# Mutations in a helical minibinder against an antibiotic biosynthesis monooxygenase

A methionine on one helix of the target, an antibiotic biosynthesis monooxygenase from Micrococcales, lay amid nonpolar side chains from the first and fourth helices of an 88-residue minibinder. All structures and binding effects described here were predicted by computation, and none was measured in a laboratory.

Target sequence: MADNKTTGENSSYMLHGRLRSTAGEGDTLASILSEQERSEPMPGCRLYLVARDPQDADAVWVTEVWDTEAAHCASLEIPAVQERIARAMPIIDREGMTQQELVAVAGIPSAP

Starting binder sequence: GIELSPTQKAIYEFMRGFVEDNKDVFGENAQKLIDLLDKAAKEAESPIEFYEDFAEIAELIMKLAKSPNLYNFMQFVYNLAVAFKKSQ

Backbone model:
Amino acid sequence: MADNKTTGENSSYMLHGRLRSTAGEGDTLASILSEQERSEPMPGCRLYLVARDPQDADAVWVTEVWDTEAAHCASLEIPAVQERIARAMPIIDREGMTQQELVAVAGIPSAP
Amino acid sequence: GIELSPTQKAIYEFMRGFVEDNKDVFGENAQKLIDLLDKAAKEAESPIEFYEDFAEIAELIMKLAKSPNLYNFMQFVYNLAVAFKKSQ
């Protein structure tokens, strides 16, 4: 019978991580990262989730899914992205940060 | 060198602060790493050179890190610098 499954899921680049703000800046960090929702859709971005941690007011979790790693890298040329990074980095705590690079294989949202 | 963008200044200060915060871990290497960061920030001639140098320094810091928390933190910075370099 038909054999049509040859599309590699390795083209779906996923980042999942936790950032912590400096003390008392969790709302500010989450707000800066959430600005992406109101910006132009980024080419190749399938998902950009920003979440708060009910156990840690200063923690912000981010989950991103991209068509390719190259698409993620290209997003850094967007001026609004650069400006958000420049505002966020001074209030990111240099401890407690985690990030995993993953390959999304199912449940991938449609492009916006 | 070039005049650093706000993003480049943020990366430089972030990495410099990381080394300062962890001097006990890096020992004698702490000042050497700070000197490398300061030199790269001062002497970079292009955005590509800045991000390449900072990715290399981040990689060096990862090799010196002795714990998963320190390694994971600098991995984030390394990945960011590499992504910026690729975007140039």

That methionine, target Met89, initially touched binder Ala10, Ile11, Phe14 and Leu80. Nearby, target Arg94 lay against binder Phe14, Phe18 and Phe73 and formed a salt bridge with binder Asp21. Each design was made by mutating the template, meaning the best-ranked binder up to that point, and was compared with it.

## 1. Phe73Ile

Phe73Ile was predicted to leave the binder holding the target far more tightly. The helix 4 phenylalanine had rested on target Arg94 and Met97, whereas isoleucine touched only Met97. The binder shifted, its Asn69 gaining a hydrogen bond to the target Met97 backbone and its Thr7 exchanging a bond to the target Gln82 backbone for contact with target Ala86. The smaller side chain may have allowed a better overall fit. This design became the template.

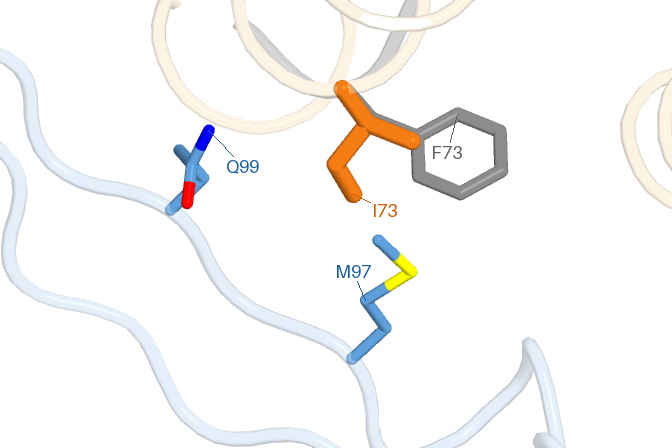
Phe73Ile beside target Met97 and Gln99, with the old binder laid onto the new pose, the old side chain gray, the new one orange and target residues blue. Each close-up shows one of several predicted models, with close polar atoms joined by dashes; the description keeps to bonds found in a majority of the models.

## 2. Phe14Asp

What Phe14Asp did to predicted binding was reduce it severely. From helix 1, the ring had packed against target Met89, Arg94 and Met97; with aspartate, the binder could not be placed reliably. A short, charged group was presumably a poor cover for the nonpolar methionines, even with an arginine nearby. The template kept Phe14.

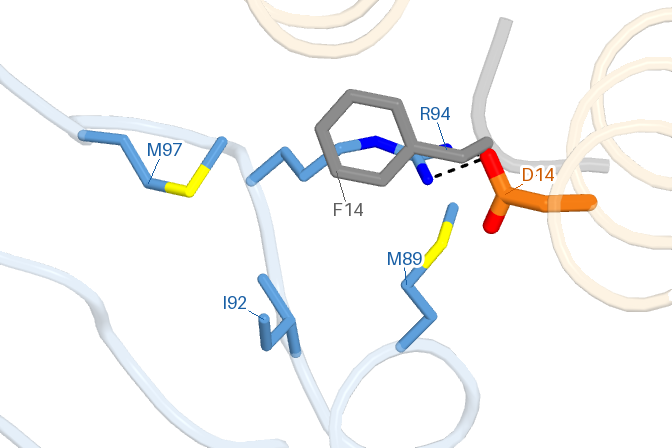
Phe14Asp with target Met89, Ile92, Arg94 and Met97.

## 3. Thr7Phe

For Thr7Phe, computed affinity went down. Threonine in helix 1 had touched target Ala86, while phenylalanine reached target Gln82 and Ile85. The binder moved, gaining some helix 4 packing but losing its Asn69 hydrogen bond and the contacts of its Ala10 and Ile11 with target Pro90 and Met89. The ring may have been too bulky for the existing arrangement, and it was not retained.

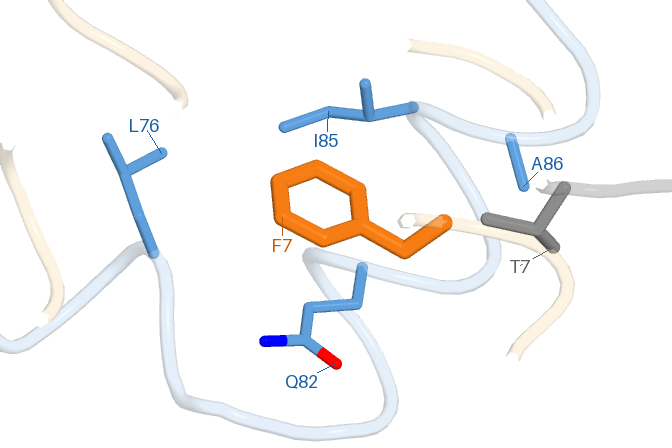
Thr7Phe with target Leu76, Gln82, Ile85 and Ala86.

## 4. Gln75Lys

Gln75Lys left the binder with a tighter predicted hold on the target. Glutamine in helix 4 had only grazed target Glu69 and Glu101, but lysine formed salt bridges with both. A long, positively charged side chain appeared well matched to this acidic patch. The mutation joined Phe73Ile in the template.

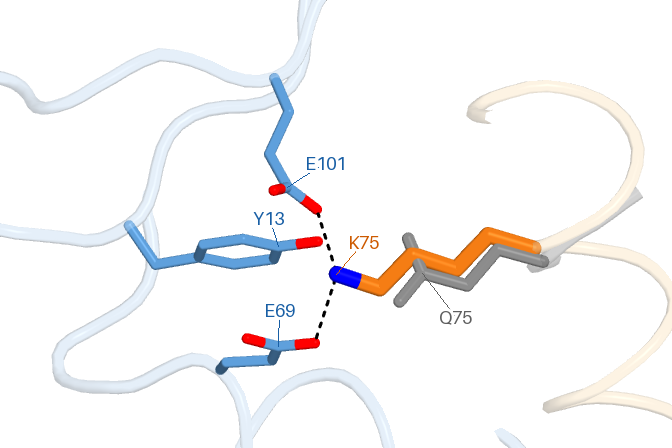
Gln75Lys with target Tyr13, Glu69 and Glu101.

## 5. Gln8Glu + Asn79Lys

Relative to the template, Gln8Glu + Asn79Lys did essentially nothing to modelled binding. Binder position 8 had no lasting contact before or after. In helix 4, Lys79 kept the asparagine's contact with target Cys73 and added hydrogen bonds to target Tyr13 and His72 and a salt bridge to target Glu69. The cost of stripping water from these groups may have offset the gain. Neither mutation was kept.

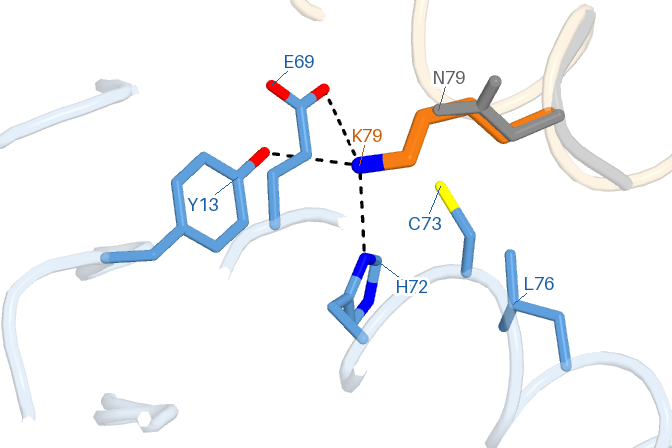
Asn79Lys with target Tyr13, Glu69, His72, Cys73 and Leu76.

## 6. Phe76Thr

Predicted affinity stayed about level with Phe76Thr. The helix 4 ring had leaned on target Leu76. Threonine instead formed a hydrogen bond with target Gln99, while binder Leu80 picked up the contact with target Leu76. These replacements plausibly compensated for the missing ring, and the template was unchanged.

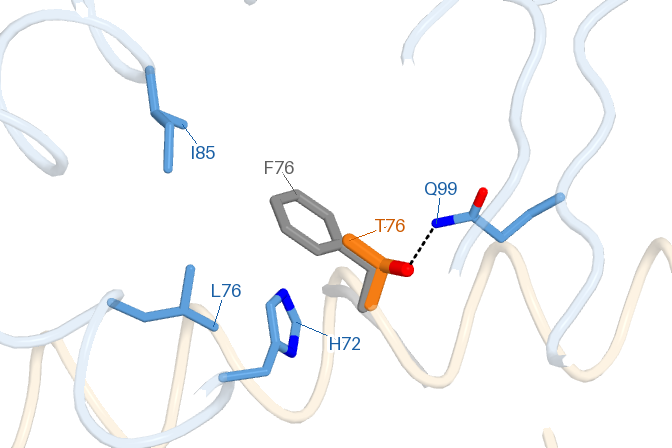
Phe76Thr with target His72, Leu76, Ile85 and Gln99.

## 7. Glu52Lys

With Glu52Lys, the binder was predicted to hold the target about as tightly as before. This helix 3 position made no persistent contact with either side chain, so the charge reversal probably lay too far from the interface to matter. It was not carried forward.

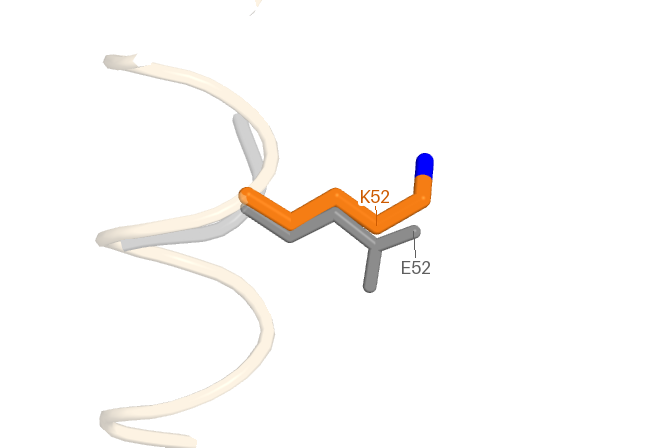
Glu52Lys, with no target residue near enough to be drawn.

## 8. Asn72Lys

The effect of Asn72Lys on computed binding was to reduce it. Asparagine in helix 4 had both packed against target Gln99 and hydrogen-bonded to its backbone; lysine preserved only the packing. The contacts did not establish whether the missing bond mattered or whether a flexible, charged side chain without a partner was itself costly. The template kept Asn72.

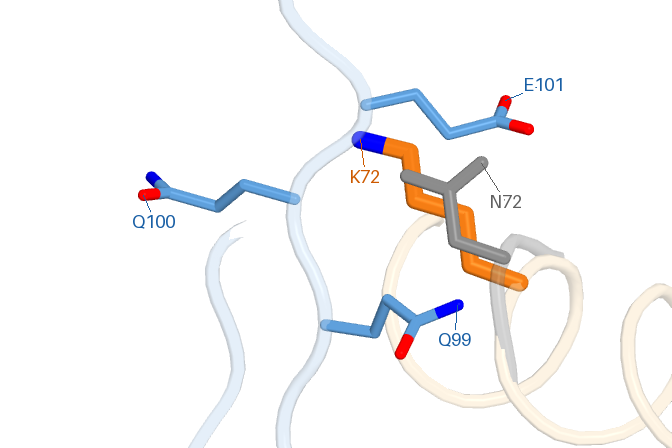
Asn72Lys with target Gln99, Gln100 and Glu101.

## 9. Glu13Asp + Ala83Phe

For Glu13Asp + Ala83Phe, predicted affinity fell. Binder position 13 remained at the fringe of target Arg94. In helix 4, Ala83 had sat against target Leu76 and Glu77, its backbone hydrogen-bonded to target Gln82. Phenylalanine added contact with target Cys73, but that bond disappeared, as did the salt bridge between binder Lys86 and target Glu77. Crowding by the ring was a plausible cause, although the mutations were not tested separately. Both were dropped.

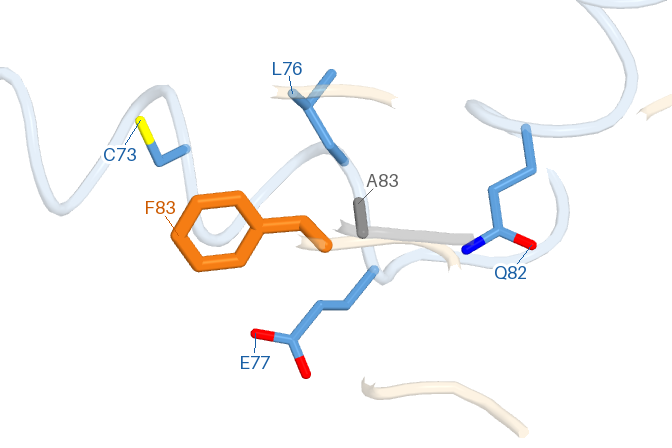
Ala83Phe with target Cys73, Leu76, Glu77 and Gln82.

## 10. Phe84Pro

Phe84Pro was predicted to leave the binder less tightly bound. Phenylalanine had rested on target Gln82, which proline scarcely reached. Binder Lys86 lost its salt bridge to target Glu77, and binder Thr7 and Ile11 lost contact with target Ala86 and Met89. Because proline cannot donate a helical backbone hydrogen bond, it may have distorted the end of helix 4. The template stayed as it was.

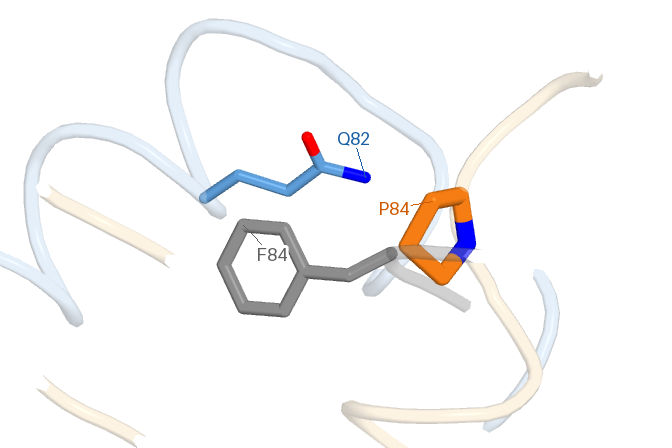
Phe84Pro beside target Gln82.

## 11. Asn79Lys

Alone, Asn79Lys made essentially no difference to predicted binding. Where asparagine had touched only target Cys73, lysine again also reached target Tyr13, His72 and Glu69. Binder Lys75 already paired with that glutamate, perhaps leaving little for another positive charge to gain. The mutation was not adopted.

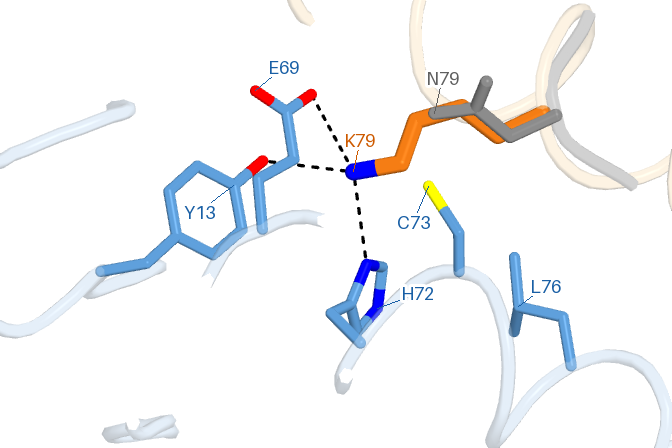
Asn79Lys among target Tyr13, Glu69, His72, Cys73 and Leu76.

## 12. Ser87Asp

Modelled affinity declined with Ser87Asp. Near the end of helix 4, serine's hydrogen bond to target Gln82 gave way to simple packing, and binder Thr7 lost touch with target Ala86. Aspartate lacks serine's hydroxyl donor, and its charge may also have been unwelcome near target Glu77. The template retained Ser87.

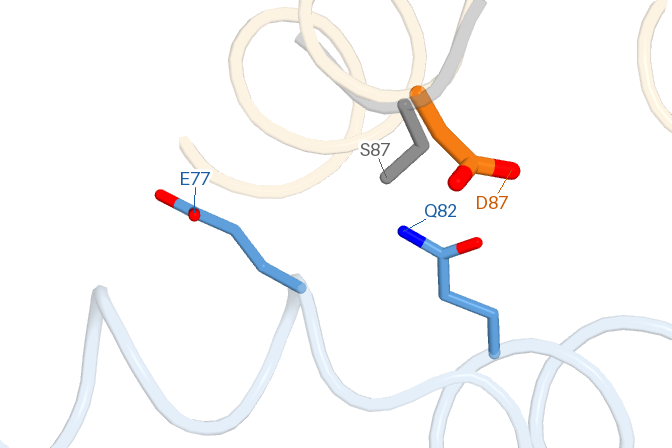
Ser87Asp with target Glu77 and Gln82.

## 13. Phe76Tyr

Phe76Tyr left the predicted hold on the target about as tight as the template's. Tyrosine kept the ring's contact with target Leu76 and extended to target Leu15 and His72. Its hydroxyl gained no hydrogen bond to the target, which might explain why the broader contact brought no clear benefit. The mutation was set aside.

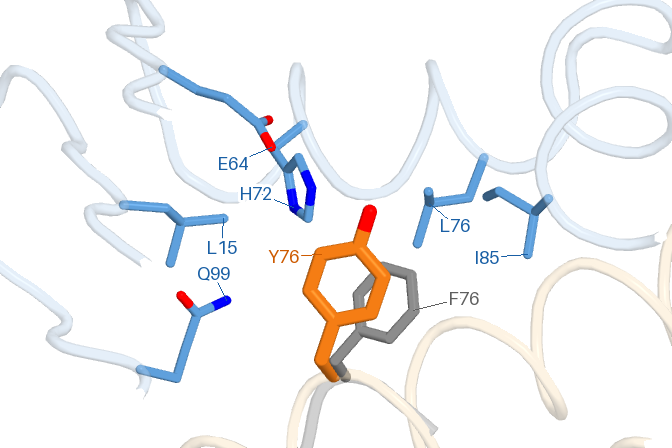
Phe76Tyr with target Leu15, Glu64, His72, Leu76, Ile85 and Gln99.

## 14. Phe14Ala

What Phe14Ala did to computed binding was weaken it greatly. Alanine gave up the packing against target Met89 and Met97 and only brushed target Arg94. The binder shifted, and its Ile11 also left target Met89. Since a neutral replacement was very costly too, the missing ring offered a common explanation for this result and that of Phe14Asp. The template was unchanged.

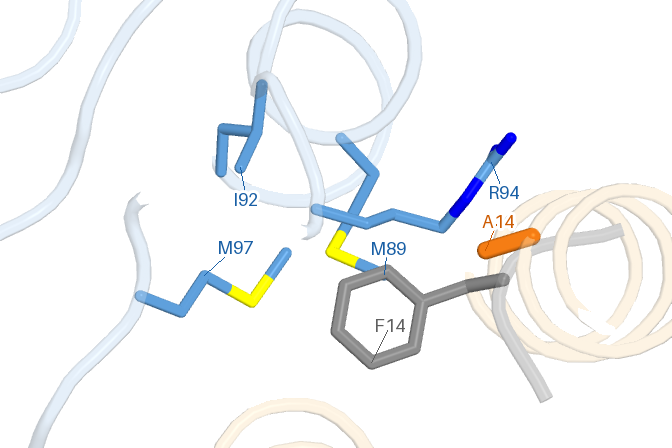
Phe14Ala with target Met89, Ile92, Arg94 and Met97.

## 15. Phe14Tyr + Asp21Thr

For Phe14Tyr + Asp21Thr, predicted affinity was lower. Tyrosine still covered target Met89 and Met97 but no longer touched target Arg94. Further along helix 1, threonine lay against target Glu95, and the aspartate's salt bridge to target Arg94 was gone. Releasing the arginine could account for the decline, but neither mutation could be singled out, and neither was kept.

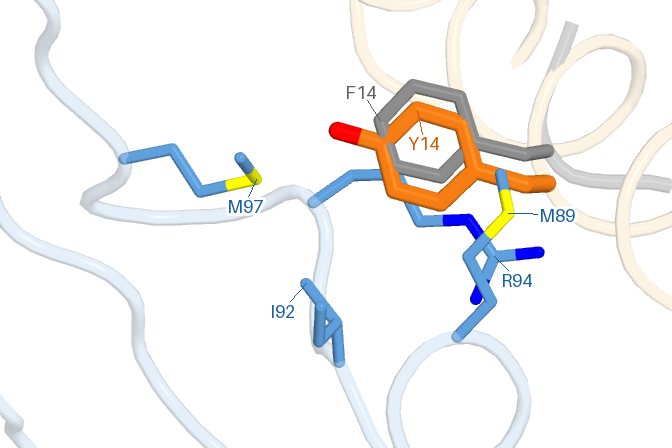
Phe14Tyr with target Met89, Ile92, Arg94 and Met97.

## 16. Ala10Thr + Lys86Arg

The Ala10Thr + Lys86Arg design was predicted to bind about as tightly as the template. Threonine kept alanine's contact with target Pro90 and reached target Met89, which binder Ile11 ceased to touch. Arginine preserved lysine's salt bridge to target Glu77. Both exchanges seemed to conserve the local chemistry, although opposing effects could not be excluded. Neither was carried forward.

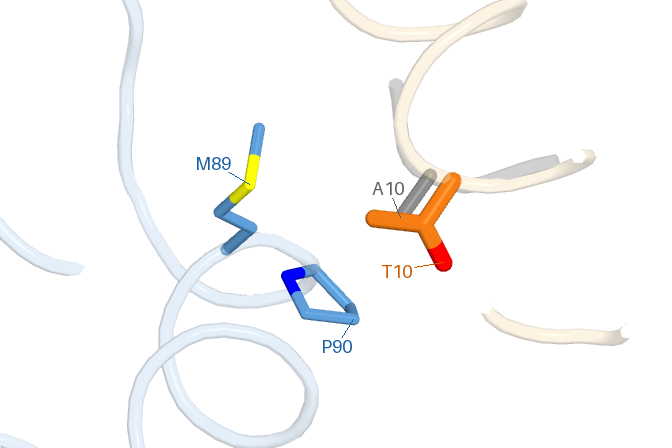
Ala10Thr with target Met89 and Pro90.

## 17. Thr7Leu + Phe84Ala

Relative to the template, Thr7Leu + Phe84Ala improved modelled binding. Leucine retained threonine's contact with target Ala86 and extended to target Gln82, from which binder position 84 largely withdrew. Binder Phe76, Leu80 and Lys86 gained packing against target Ile85, Leu76 and Glu77, respectively, while binder Ile11 left target Met89. Moving bulk from helix 4 to helix 1 may have let the helices settle better, though neither mutation was tested alone. Both entered the template.

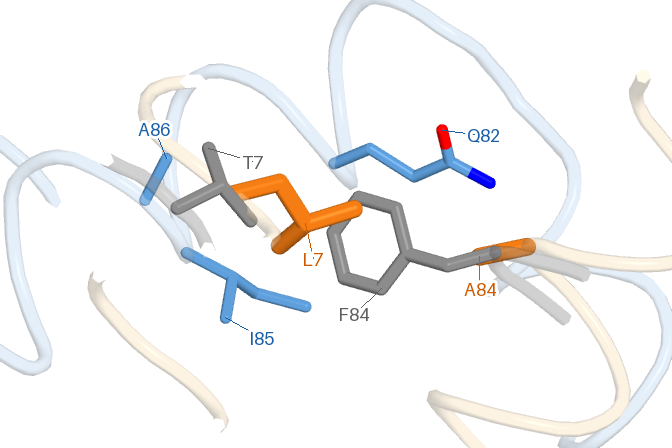
Thr7Leu + Phe84Ala with target Gln82, Ile85 and Ala86.

## 18. Asn72Phe

Computed affinity was essentially flat for Asn72Phe. The hydrogen bond to the target Gln99 backbone was lost, but the ring lay across target Gln99 and Glu101, and binder Ser87 gained contact with target Glu77. The added packing may have supplied compensation that lysine at this position had not. The template kept its asparagine.

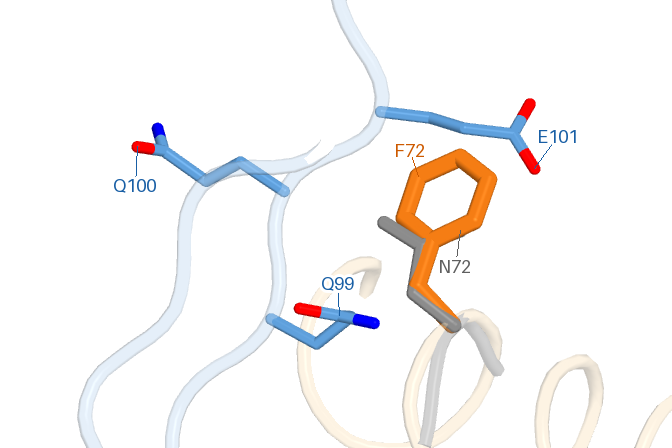
Asn72Phe with target Gln99, Gln100 and Glu101.

## 19. Asn79Lys

On the updated template, Asn79Lys again left predicted binding about as tight as before. Lysine supplemented the contact with target Cys73 with the same polar links to target Tyr13, Glu69 and His72. Binder Phe76 gained contact with target His72, while binder Leu80 lost target Leu76. The new interactions apparently brought no net advantage, and the mutation was not retained.

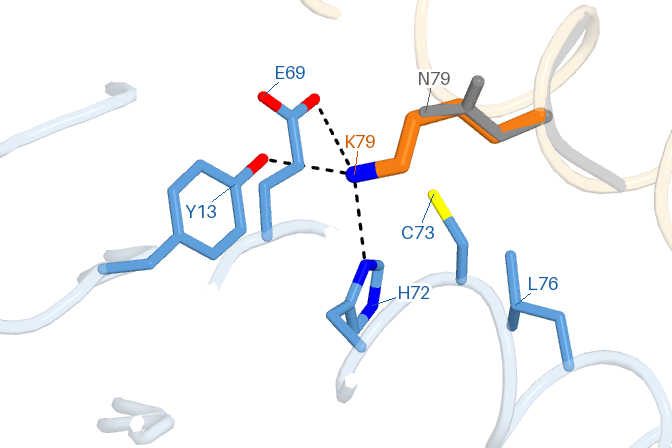
Asn79Lys beside target Tyr13, Glu69, His72, Cys73 and Leu76.

## The best-ranked design and the target's preferences

Design 17, carrying Thr7Leu + Phe73Ile + Gln75Lys + Phe84Ala, was the best of the series. It was predicted to bind far better than the starting binder, and its interface was modelled with confidence.

Final binder sequence: GIELSPLQKAIYEFMRGFVEDNKDVFGENAQKLIDLLDKAAKEAESPIEFYEDFAEIAELIMKLAKSPNLYNIMKFVYNLAVAAKKSQ

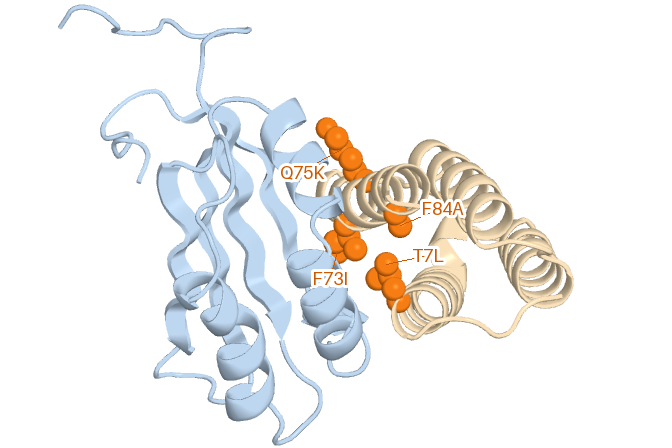
The whole final complex, with the target pale blue, the binder pale orange and the side chains that differ from the start as orange spheres.

The predictions favored a nonpolar center, with binder Phe14 covering target Met89, Arg94 and Met97, and isoleucine in preference to phenylalanine at binder position 73. Leucine at binder position 7 and alanine at 84 were favored as a pair near target Gln82. Binder Phe76 and Leu80 extended the nonpolar surface over target Leu76 and Ile85, although the binder also tolerated threonine or tyrosine at 76.

Around this center, the predictions favored lysine at binder position 75, between target Glu69 and Glu101. They also supported keeping serine at binder position 87 and asparagine or phenylalanine at 72. Less directly, the paired mutations were consistent with an acidic binder residue at 21 facing target Arg94, a basic one at 86 facing target Glu77, and a small one at 83.

The changes most strongly disfavored in the binder replaced Phe14 with a small or acidic residue. Phenylalanine at 7, lysine at 72, proline at 84 and aspartate at 87 also lowered predicted affinity. Extra contacts alone, as with lysine at 79 or tyrosine at 76, were not enough to raise it.